Side-chain replacements in a minibinder against TusA

The target was the sulfurtransferase TusA from Desulfobulbales.

Target sequence: MTDKPHIIMDLRNFVSWVALLKITQVFDAMAVSDVLEIRGADPDTKQDLFKILPASAYEVLTVDDQEGAGGSFQVRIQKRT

Starting binder sequence: SEVVVSLDLTPEDLIRILRSKNGPRLIEIIIERMRREGAPEPAVRLLAEIKRRLLRNEDDERLMEVLAPDLKEMIREIERR

Predicted starting complex, target first:
């Protein structure tokens, strides 16, 4: 398994509720086995990312945080179904 | 091997996203964030109404027939953010 994303979303310029909608839209359009990398600066979006997608539909490959409050994050997920 | 995808959001796409397996939970999380972040109240009410209609199993054609102008306005609001 590799960290080679098929799609990269940089959400650092979006408000959190818009970011969640766009994540869902992109994920829905992905093919099975595609890897999505999500780059954000909003800890609420990172927290909610795993709530908004059906847990059976993806596998988490990596979760990278900056230390401390206000840090950015990178998450990689792979579509299972 | 990575592609940055920019997907236009249509009213049909929005309904499809919101009807997904996690749709009611997605709607609740998004409404909470919209209220915290000062999104327009008509957009919040639209999502609440969509949730109610989806829970009553209204089909996509009926939702589009009744809600299309409101959906288009919400998409414009999404694009502004």
């Amino acid at each position: 398994m590799t960290d080679k994303p098929h799609i990269i979303m940089d959400l650092r310029n979006f408000v959190s509720w818009v970011a969640l909608l766009k994540i869902t839209q992109v994920f829905d359009a992905m093919a099975v086995s595609d890897v999505l990398e999500i780059r954000g600066a909003d800890p609420d979006t990172k927290q909610d990312l795993f709530k908004i997608l059906p847990a059976s539909a993806y596998e988490v490959l990596t979760v990278d945080d900056q230390e401390g409050a206000g840090g950015s994050f990178q998450v990689r997920i792979q579509k299972r179904t | 091997s990575e592609v940055v995808v920019s997907l236009d959001l249509t009213p049909e796409d929005l309904i499809r996203i919101l009807r997904s397996k996690n749709g009611p939970r997605l709607i609740e999380i998004i409404i909470e964030r919209m209220r915290r972040e000062g999104a327009p109240e008509p957009a919040v009410r639209l999502l609440a109404e969509i949730k109610r209609r989806l829970l009553r199993n209204e089909d996509d054609e009926r939702l589009m027939e009744v809600l299309a102008p409101d959906l288009k306005e919400m998409i414009r609001e999404i694009e502004r953010r």

All structures and changes in binding described here were computational predictions, and none was checked by measurement.

1. L9F+I29V+R81Q was predicted to boost binding greatly over the starting design. In the binder's N-terminal loop, L9 had touched only target Q25, whereas the larger F9 also covered L21 and K22. On helix 2, V29 kept target D48 and K51 and added I52. C-terminal Q81 hydrogen-bonded to target S16, giving up the arginine's packing on V15 and W17. Better nonpolar coverage may have helped, but no replacement was tested alone. This variant became the parent, the best design so far, on which subsequent variants were built.

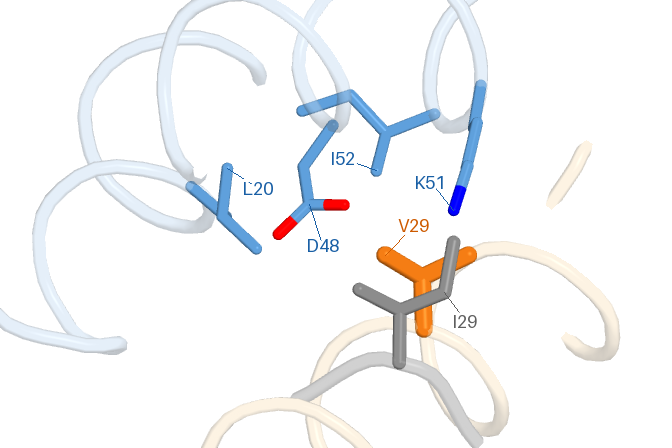
I29V beside target L20, D48, K51 and I52, with the old side chain gray, the new one orange and target residues blue. In every panel, a dashed line is a polar contact in that particular model; some don't hold up in repeat predictions, and the text doesn't count them.

2. For R33M+Q81H, the predicted effect was strongly negative. R33, on binder helix 2, had formed salt bridges with target D42 and D48 and a hydrogen bond with T45. Methionine packed in the same region but supplied neither interaction, probably leaving the acidic patch poorly matched. H81 also lost the glutamine's contacts with target S16 and V18. The parent was retained.

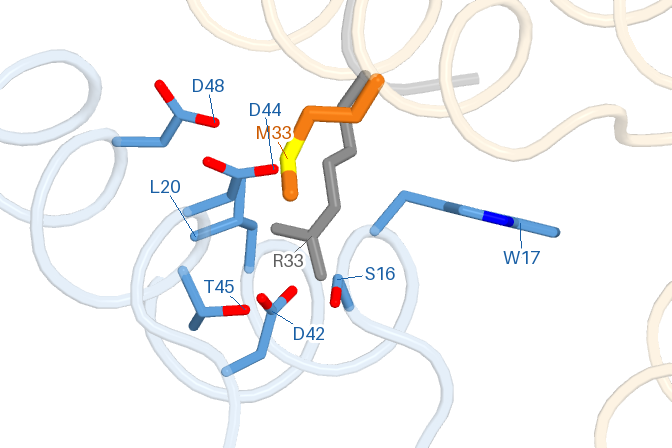
R33M with target W17, D42, D44, T45 and D48.

3. D13F+I78A was predicted to diminish binding and was not kept. F13, on helix 1, packed on target Q25, which the aspartate had only grazed. On helix 4, shortening I78 to alanine preserved contact with target W17 but not V18, and binder Q81 lost its hydrogen bond to target S16. Thinner hydrophobic packing may have outweighed the new aromatic contact.

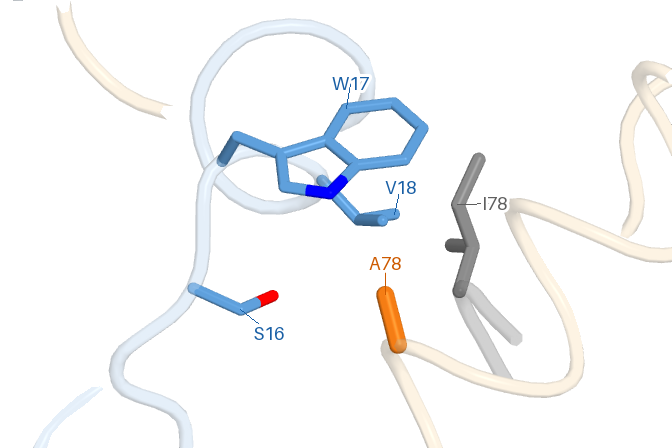
I78A near target S16, W17 and V18, with the parent overlaid on the variant's pose.

4. L18T+S20H+R33K was predicted to be highly deleterious. Binder T18 lost the leucine's marginal contact with target L21, while H20 gained a hydrogen bond to target D28. K33 preserved the arginine's salt bridges and its bond to target T45, yet binder E37 lost its hydrogen bond to the target W17 backbone. Positive charge at position 33 was thus not enough to preserve this variant's predicted binding, and the parent stayed.

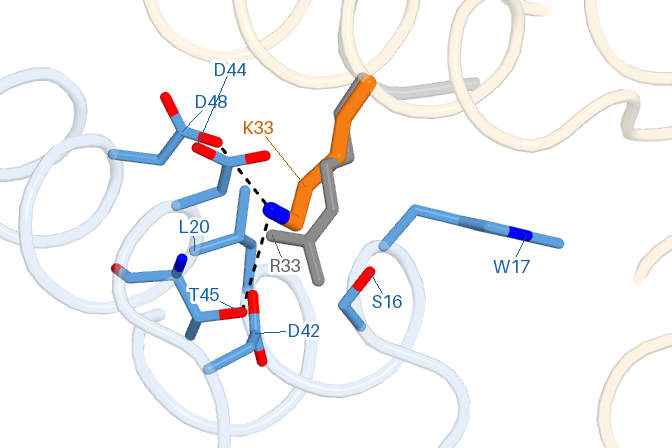
R33K among target S16, W17, D42, T45 and D48.

5. S1E+E37H was predicted to diminish binding sharply and was discarded. Binder residue 1 kept its backbone hydrogen bond to target H6, an interaction that needs no particular side chain. On helix 2, E37 had rested on target S16 and W17 and accepted a hydrogen bond from the W17 backbone. Histidine bonded to target D44 instead, making the loss of that anchor the likelier cause.

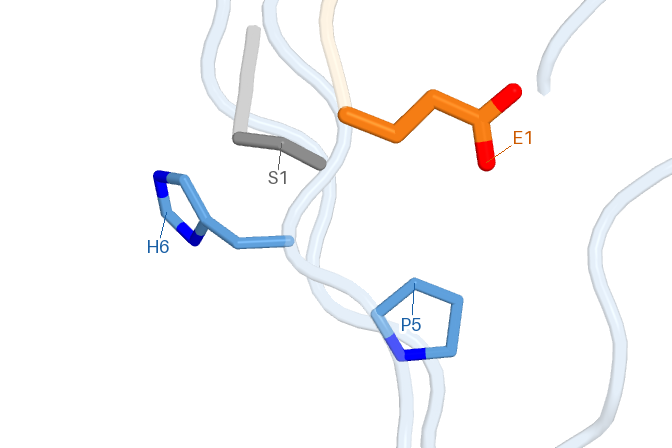
S1E beside target P5 and H6, with the parent overlaid on the variant's pose.

6. The predicted effect of D13L+N22K+M34K was strongly negative, and the parent stood. No reliable binding arrangement emerged, so new contacts could not be assigned. In the parent, D13 had scarcely reached the target, loop residue N22 had hydrogen-bonded to the target I52 backbone, and M34 had packed on target W17. Long, charged lysines may have suited neither of the latter sites.

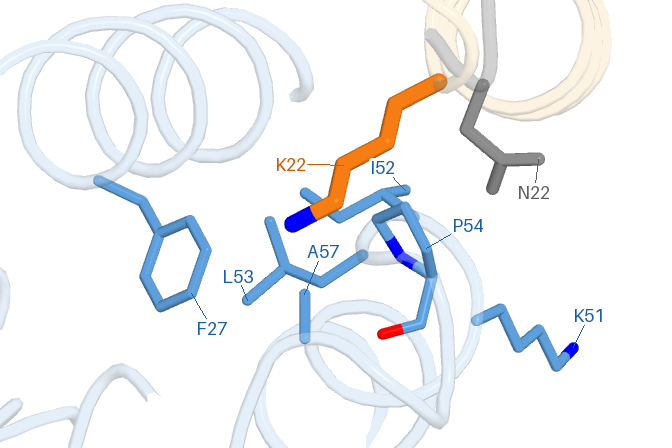
N22K near target K51, I52, L53 and P54, with the variant overlaid on the parent's pose.

7. L7M+S20E+R33H was predicted to be markedly deleterious and was dropped. Binder M7 found new packing on target M9, L11, F14 and K22, while E20 made no lasting contact. H33 hydrogen-bonded to target S16 and D48, but the shorter, largely uncharged histidine formed no salt bridges. The extra loop packing apparently could not offset the other changes.

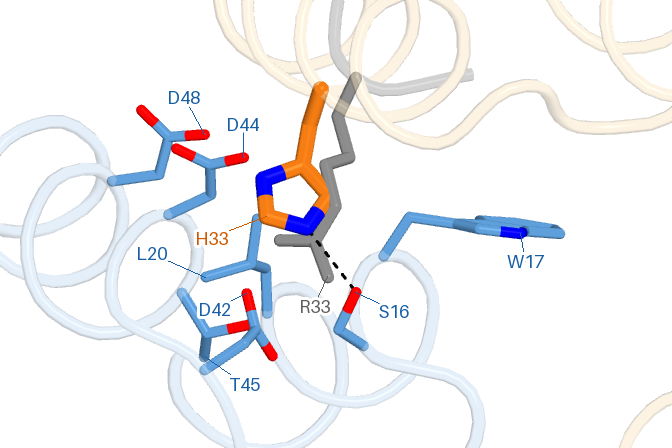
R33H with target S16, W17, D42, D44 and D48.

8. With S1Y+E37I+Q81H, the predicted effect was negative and large. Binder Y1 only brushed the target's N-terminal region, losing the backbone bond to H6. I37, lacking a side-chain acceptor, could not bond to the target W17 backbone, and H81 again made no stable contact. Both binder residues that had engaged target S16 were thereby displaced, a plausible cause. The parent was unchanged.

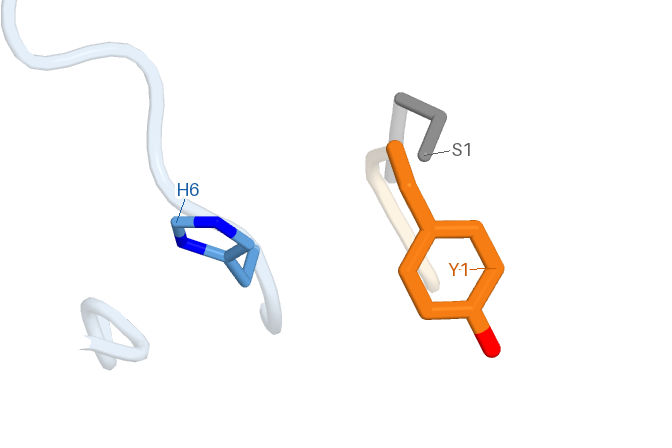
S1Y beside target H6.

9. L14Q+L18M+E37N was predicted to diminish binding substantially and was not adopted. On helix 1, Q14 still touched target L21, and M18 packed on it more fully than the leucine had. N37, shorter than glutamate and neutral, left target S16 and W17 to bond with D44. The binder also shifted, losing packing on target L20, T24 and P54, so the damage may have extended beyond the replaced sites.

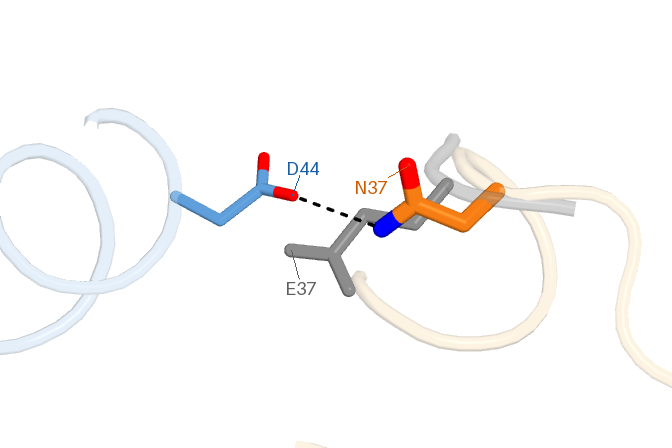
E37N and target D44, with the parent overlaid on the variant's pose.

10. L26S+A39I was predicted to be deleterious. On helix 2, S26 remained against target T24 and I52 and hydrogen-bonded to both, while binder I39 packed on target W17, which alanine had barely reached. These gains may not have repaid the loss of leucine's nonpolar bulk, or of binder Q81's contacts with target S16 and V18. Neither replacement was carried forward.

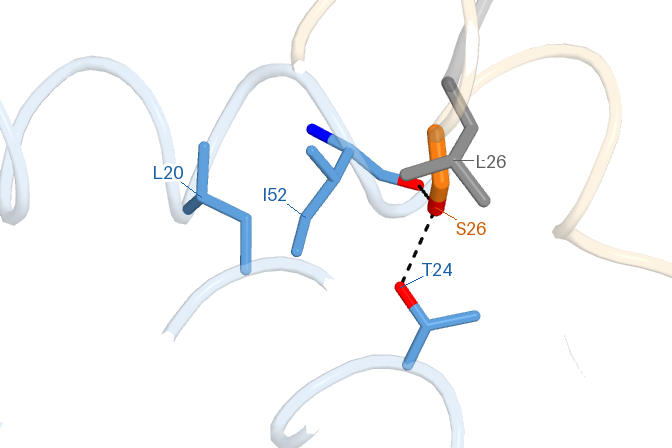
L26S with target L20, T24 and I52.

11. F9Y+V29N was predicted to diminish binding severely, leaving the parent in place. The variant could not be placed on the target with confidence. Binder F9 had lain on target L21, K22 and Q25, and V29 on D48, K51 and I52. Both replacements put polar groups at packing sites, where shedding water is costly without a hydrogen-bond partner, which may explain the result.

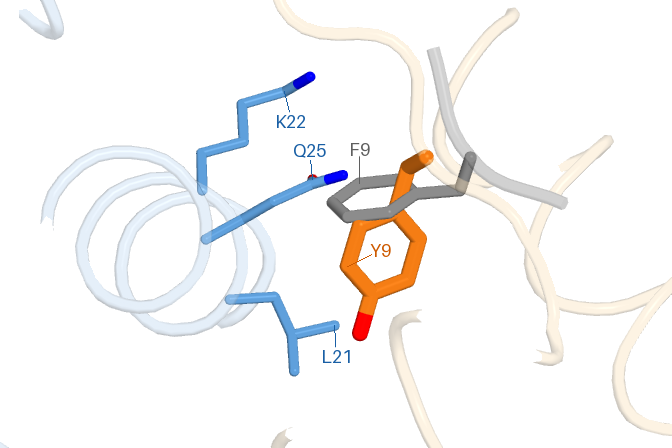
F9Y near target L21, K22 and Q25.

12. For F9Y+I17T+R33H, the predicted effect was strongly negative. Binder Y9 lost target L21, and the smaller T17 on helix 1 kept target T24 but lost Q25. H33 again formed no salt bridges, and binder E37 lost its hold on target W17 while lying near the like charge of D42. Arginine might normally help by offsetting these neighboring acids. The variant was set aside.

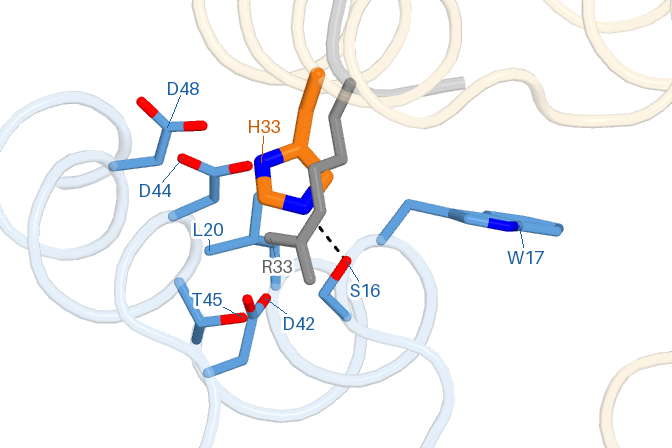
R33H beside target S16, W17, D42, D44 and D48.

13. E37A+I78L was predicted to be very deleterious and was not retained. Alanine removed position 37 from the interface. Binder L78 still touched target W17 but, like the earlier alanine, missed V18, and binder Q81 lost target S16 and V18. Isoleucine's branching may therefore matter in addition to its hydrophobicity, although the simultaneous loss of E37 prevented a firm conclusion.

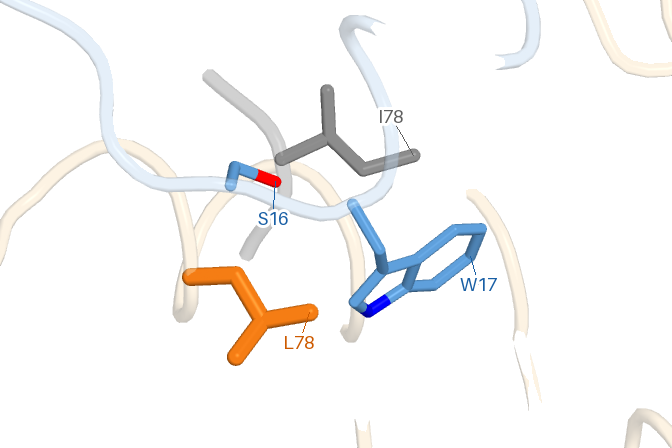
I78L near target S16 and W17, with the parent overlaid on the variant's pose.

14. V5L+M74L was predicted to boost binding. In the N-terminal loop, V5 had made no stable contact, whereas the longer leucine reached target L11 and K22. On helix 4, L74 barely met target W17, on which methionine had packed, and binder L26 gained target L20. The added packing offered a plausible explanation, although the replacements were not separated. This variant became the new parent.

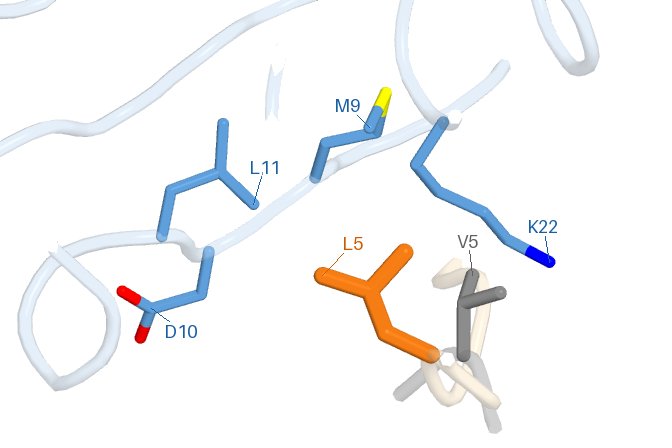
V5L with target M9, D10, L11 and K22, with the preceding design overlaid on the variant's pose.

15. The predicted effect of L7P+S20R+I78A was negative and large, so the parent was kept. Binder L7 had packed on target F14 and K22, but proline made only glancing contacts. A78 lost target V18 and L21. R20 gained a salt bridge with target D28, which apparently did not compensate for reduced hydrophobic packing at both ends of the binder.

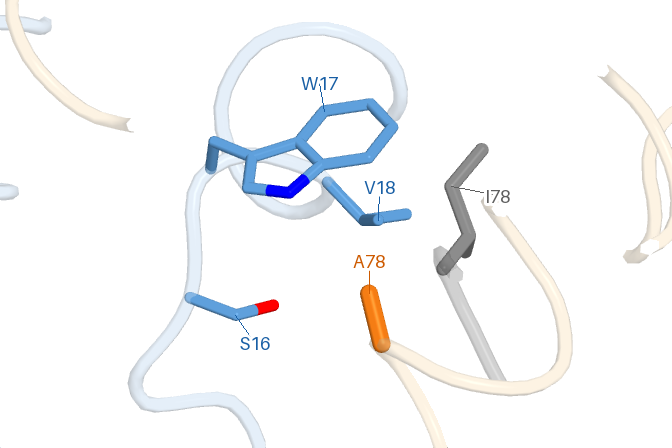
I78A beside target S16, W17 and V18, with the parent overlaid on the variant's pose.

16. E2L+V3P+A39E was predicted to diminish binding and was dropped. Binder V3 had packed on target I7 and paired with the I8 backbone. Proline, which lacks an amide hydrogen and restricts the chain, did neither. Binder L2 took over the contact with target I7, and E39 hydrogen-bonded to target W17, but these gains may have been worth less than the backbone pairing.

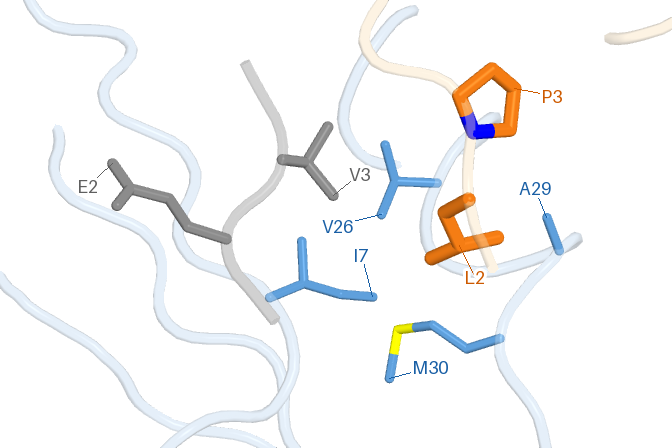
E2L and V3P near target I7, V26, A29 and M30, with the parent overlaid on the variant's pose.

17. E2P+I17L+I30V was predicted to be roughly neutral. Binder E2 had been marginal to the interface, so proline removed little. L17 covered target L21, T24 and Q25 as isoleucine had, and V30 on helix 2 kept target W17 and L21 while losing L20. Conserving aliphatic character appeared sufficient in this combination, but without a clear gain the parent remained.

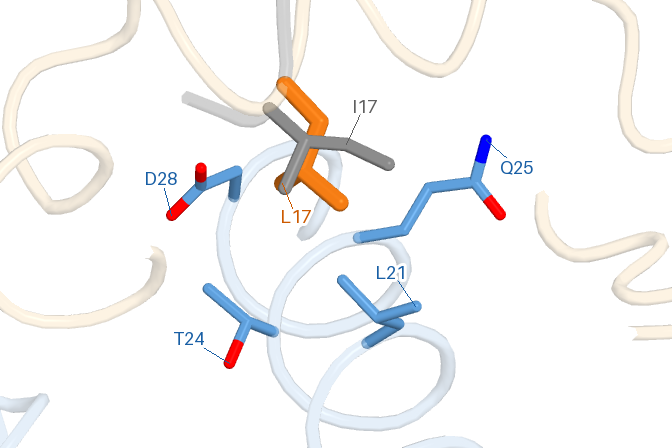
I17L with target L21, T24, Q25 and D28.

18. L14V+R25W+R36Y was predicted to be strongly deleterious. Binder V14 lost a slight contact with target L21. On helix 2, W25 packed on target K51 and bonded to its backbone, but Y36 gave up the arginine's salt bridge to target D48. Binder L7 also moved from target F14 and K22 to Q25 and V26. The lost charge pair or the rearranged loop could have been responsible, and the parent was retained.

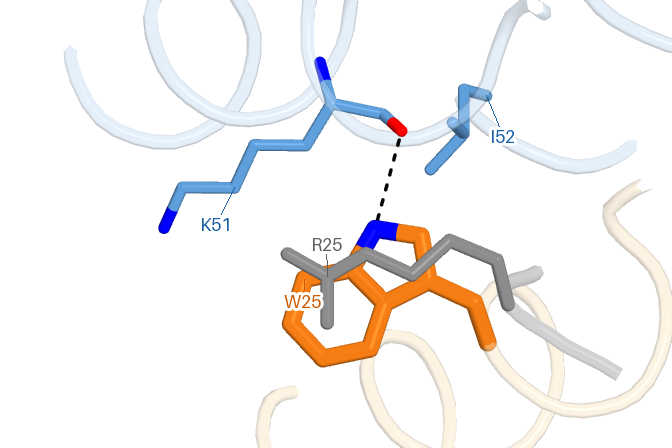
R25W beside target K51 and I52.

19. S6W+L7E+E37M was predicted to diminish binding greatly and was not kept. Binder W6 packed on target F14, V18 and K22, but the backbone hydrogen bond from position 6 to K22 disappeared. E7 lost the leucine's packing and formed no salt bridge with that lysine. M37 left target S16 and W17, as had every other replacement of E37, suggesting that similar length could not substitute for the carboxylate.

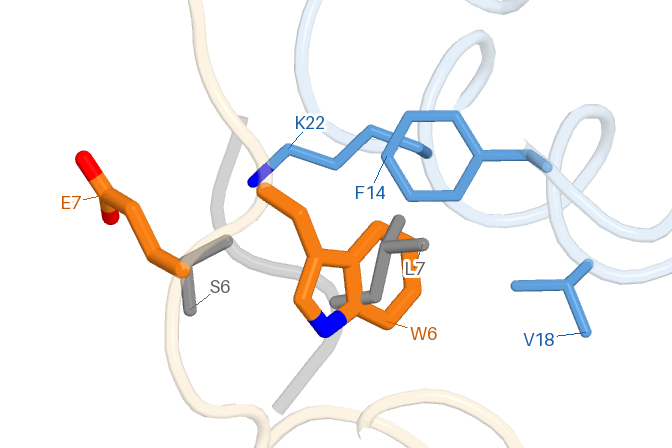
S6W and L7E with target F14, V18 and K22.

The best design overall was variant 14, which carried V5L+L9F+I29V+M74L+R81Q. It was predicted to bind far better than the starting design, and its interface was modelled with confidence.

Final binder sequence: SEVVLSLDFTPEDLIRILRSKNGPRLIEVIIERMRREGAPEPAVRLLAEIKRRLLRNEDDERLMEVLAPDLKELIREIERQ

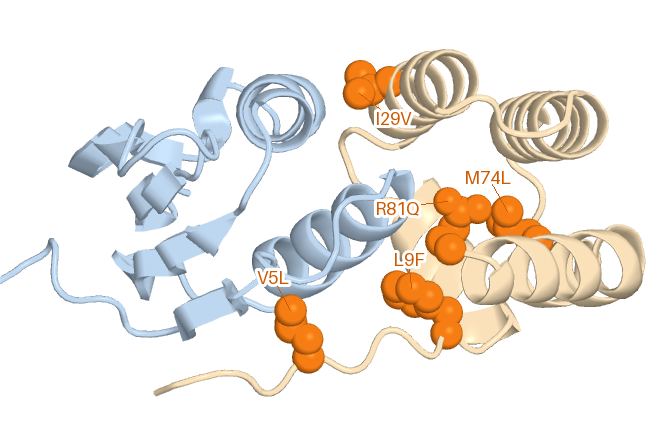
The final complex, with the target pale blue, the binder pale orange and side chains that differ from the start shown as orange spheres.

Taken together, the predictions favored nonpolar coverage of target W17, V18, L20, L21 and I52, supplied by binder I17, L26, V29, I30, M34 and I78. Leucine at 17 and valine at 30 were tolerated together. In the N-terminal loop, they favored leucines at binder 5 and 7 and phenylalanine at 9, against target L11, F14, L21 and K22, with V3 pairing with the target I8 backbone.

The preferred polar contacts joined binder R33 to target D42, T45 and D48, binder R36 to D48, and binder Q81 to S16. Binder E37 and N22 bonded to the target backbone at W17 and I52, respectively. Every variant that replaced R33, E37 or I78 had weaker predicted binding, even with lysine at 33 or leucine at 78.

The predictions argued against polar groups at hydrophobic packing sites, proline at binder 3 or 7, and sacrificing established anchors for peripheral contacts such as those with target D28. Because every variant combined replacements, these preferences remained inferences about the individual positions.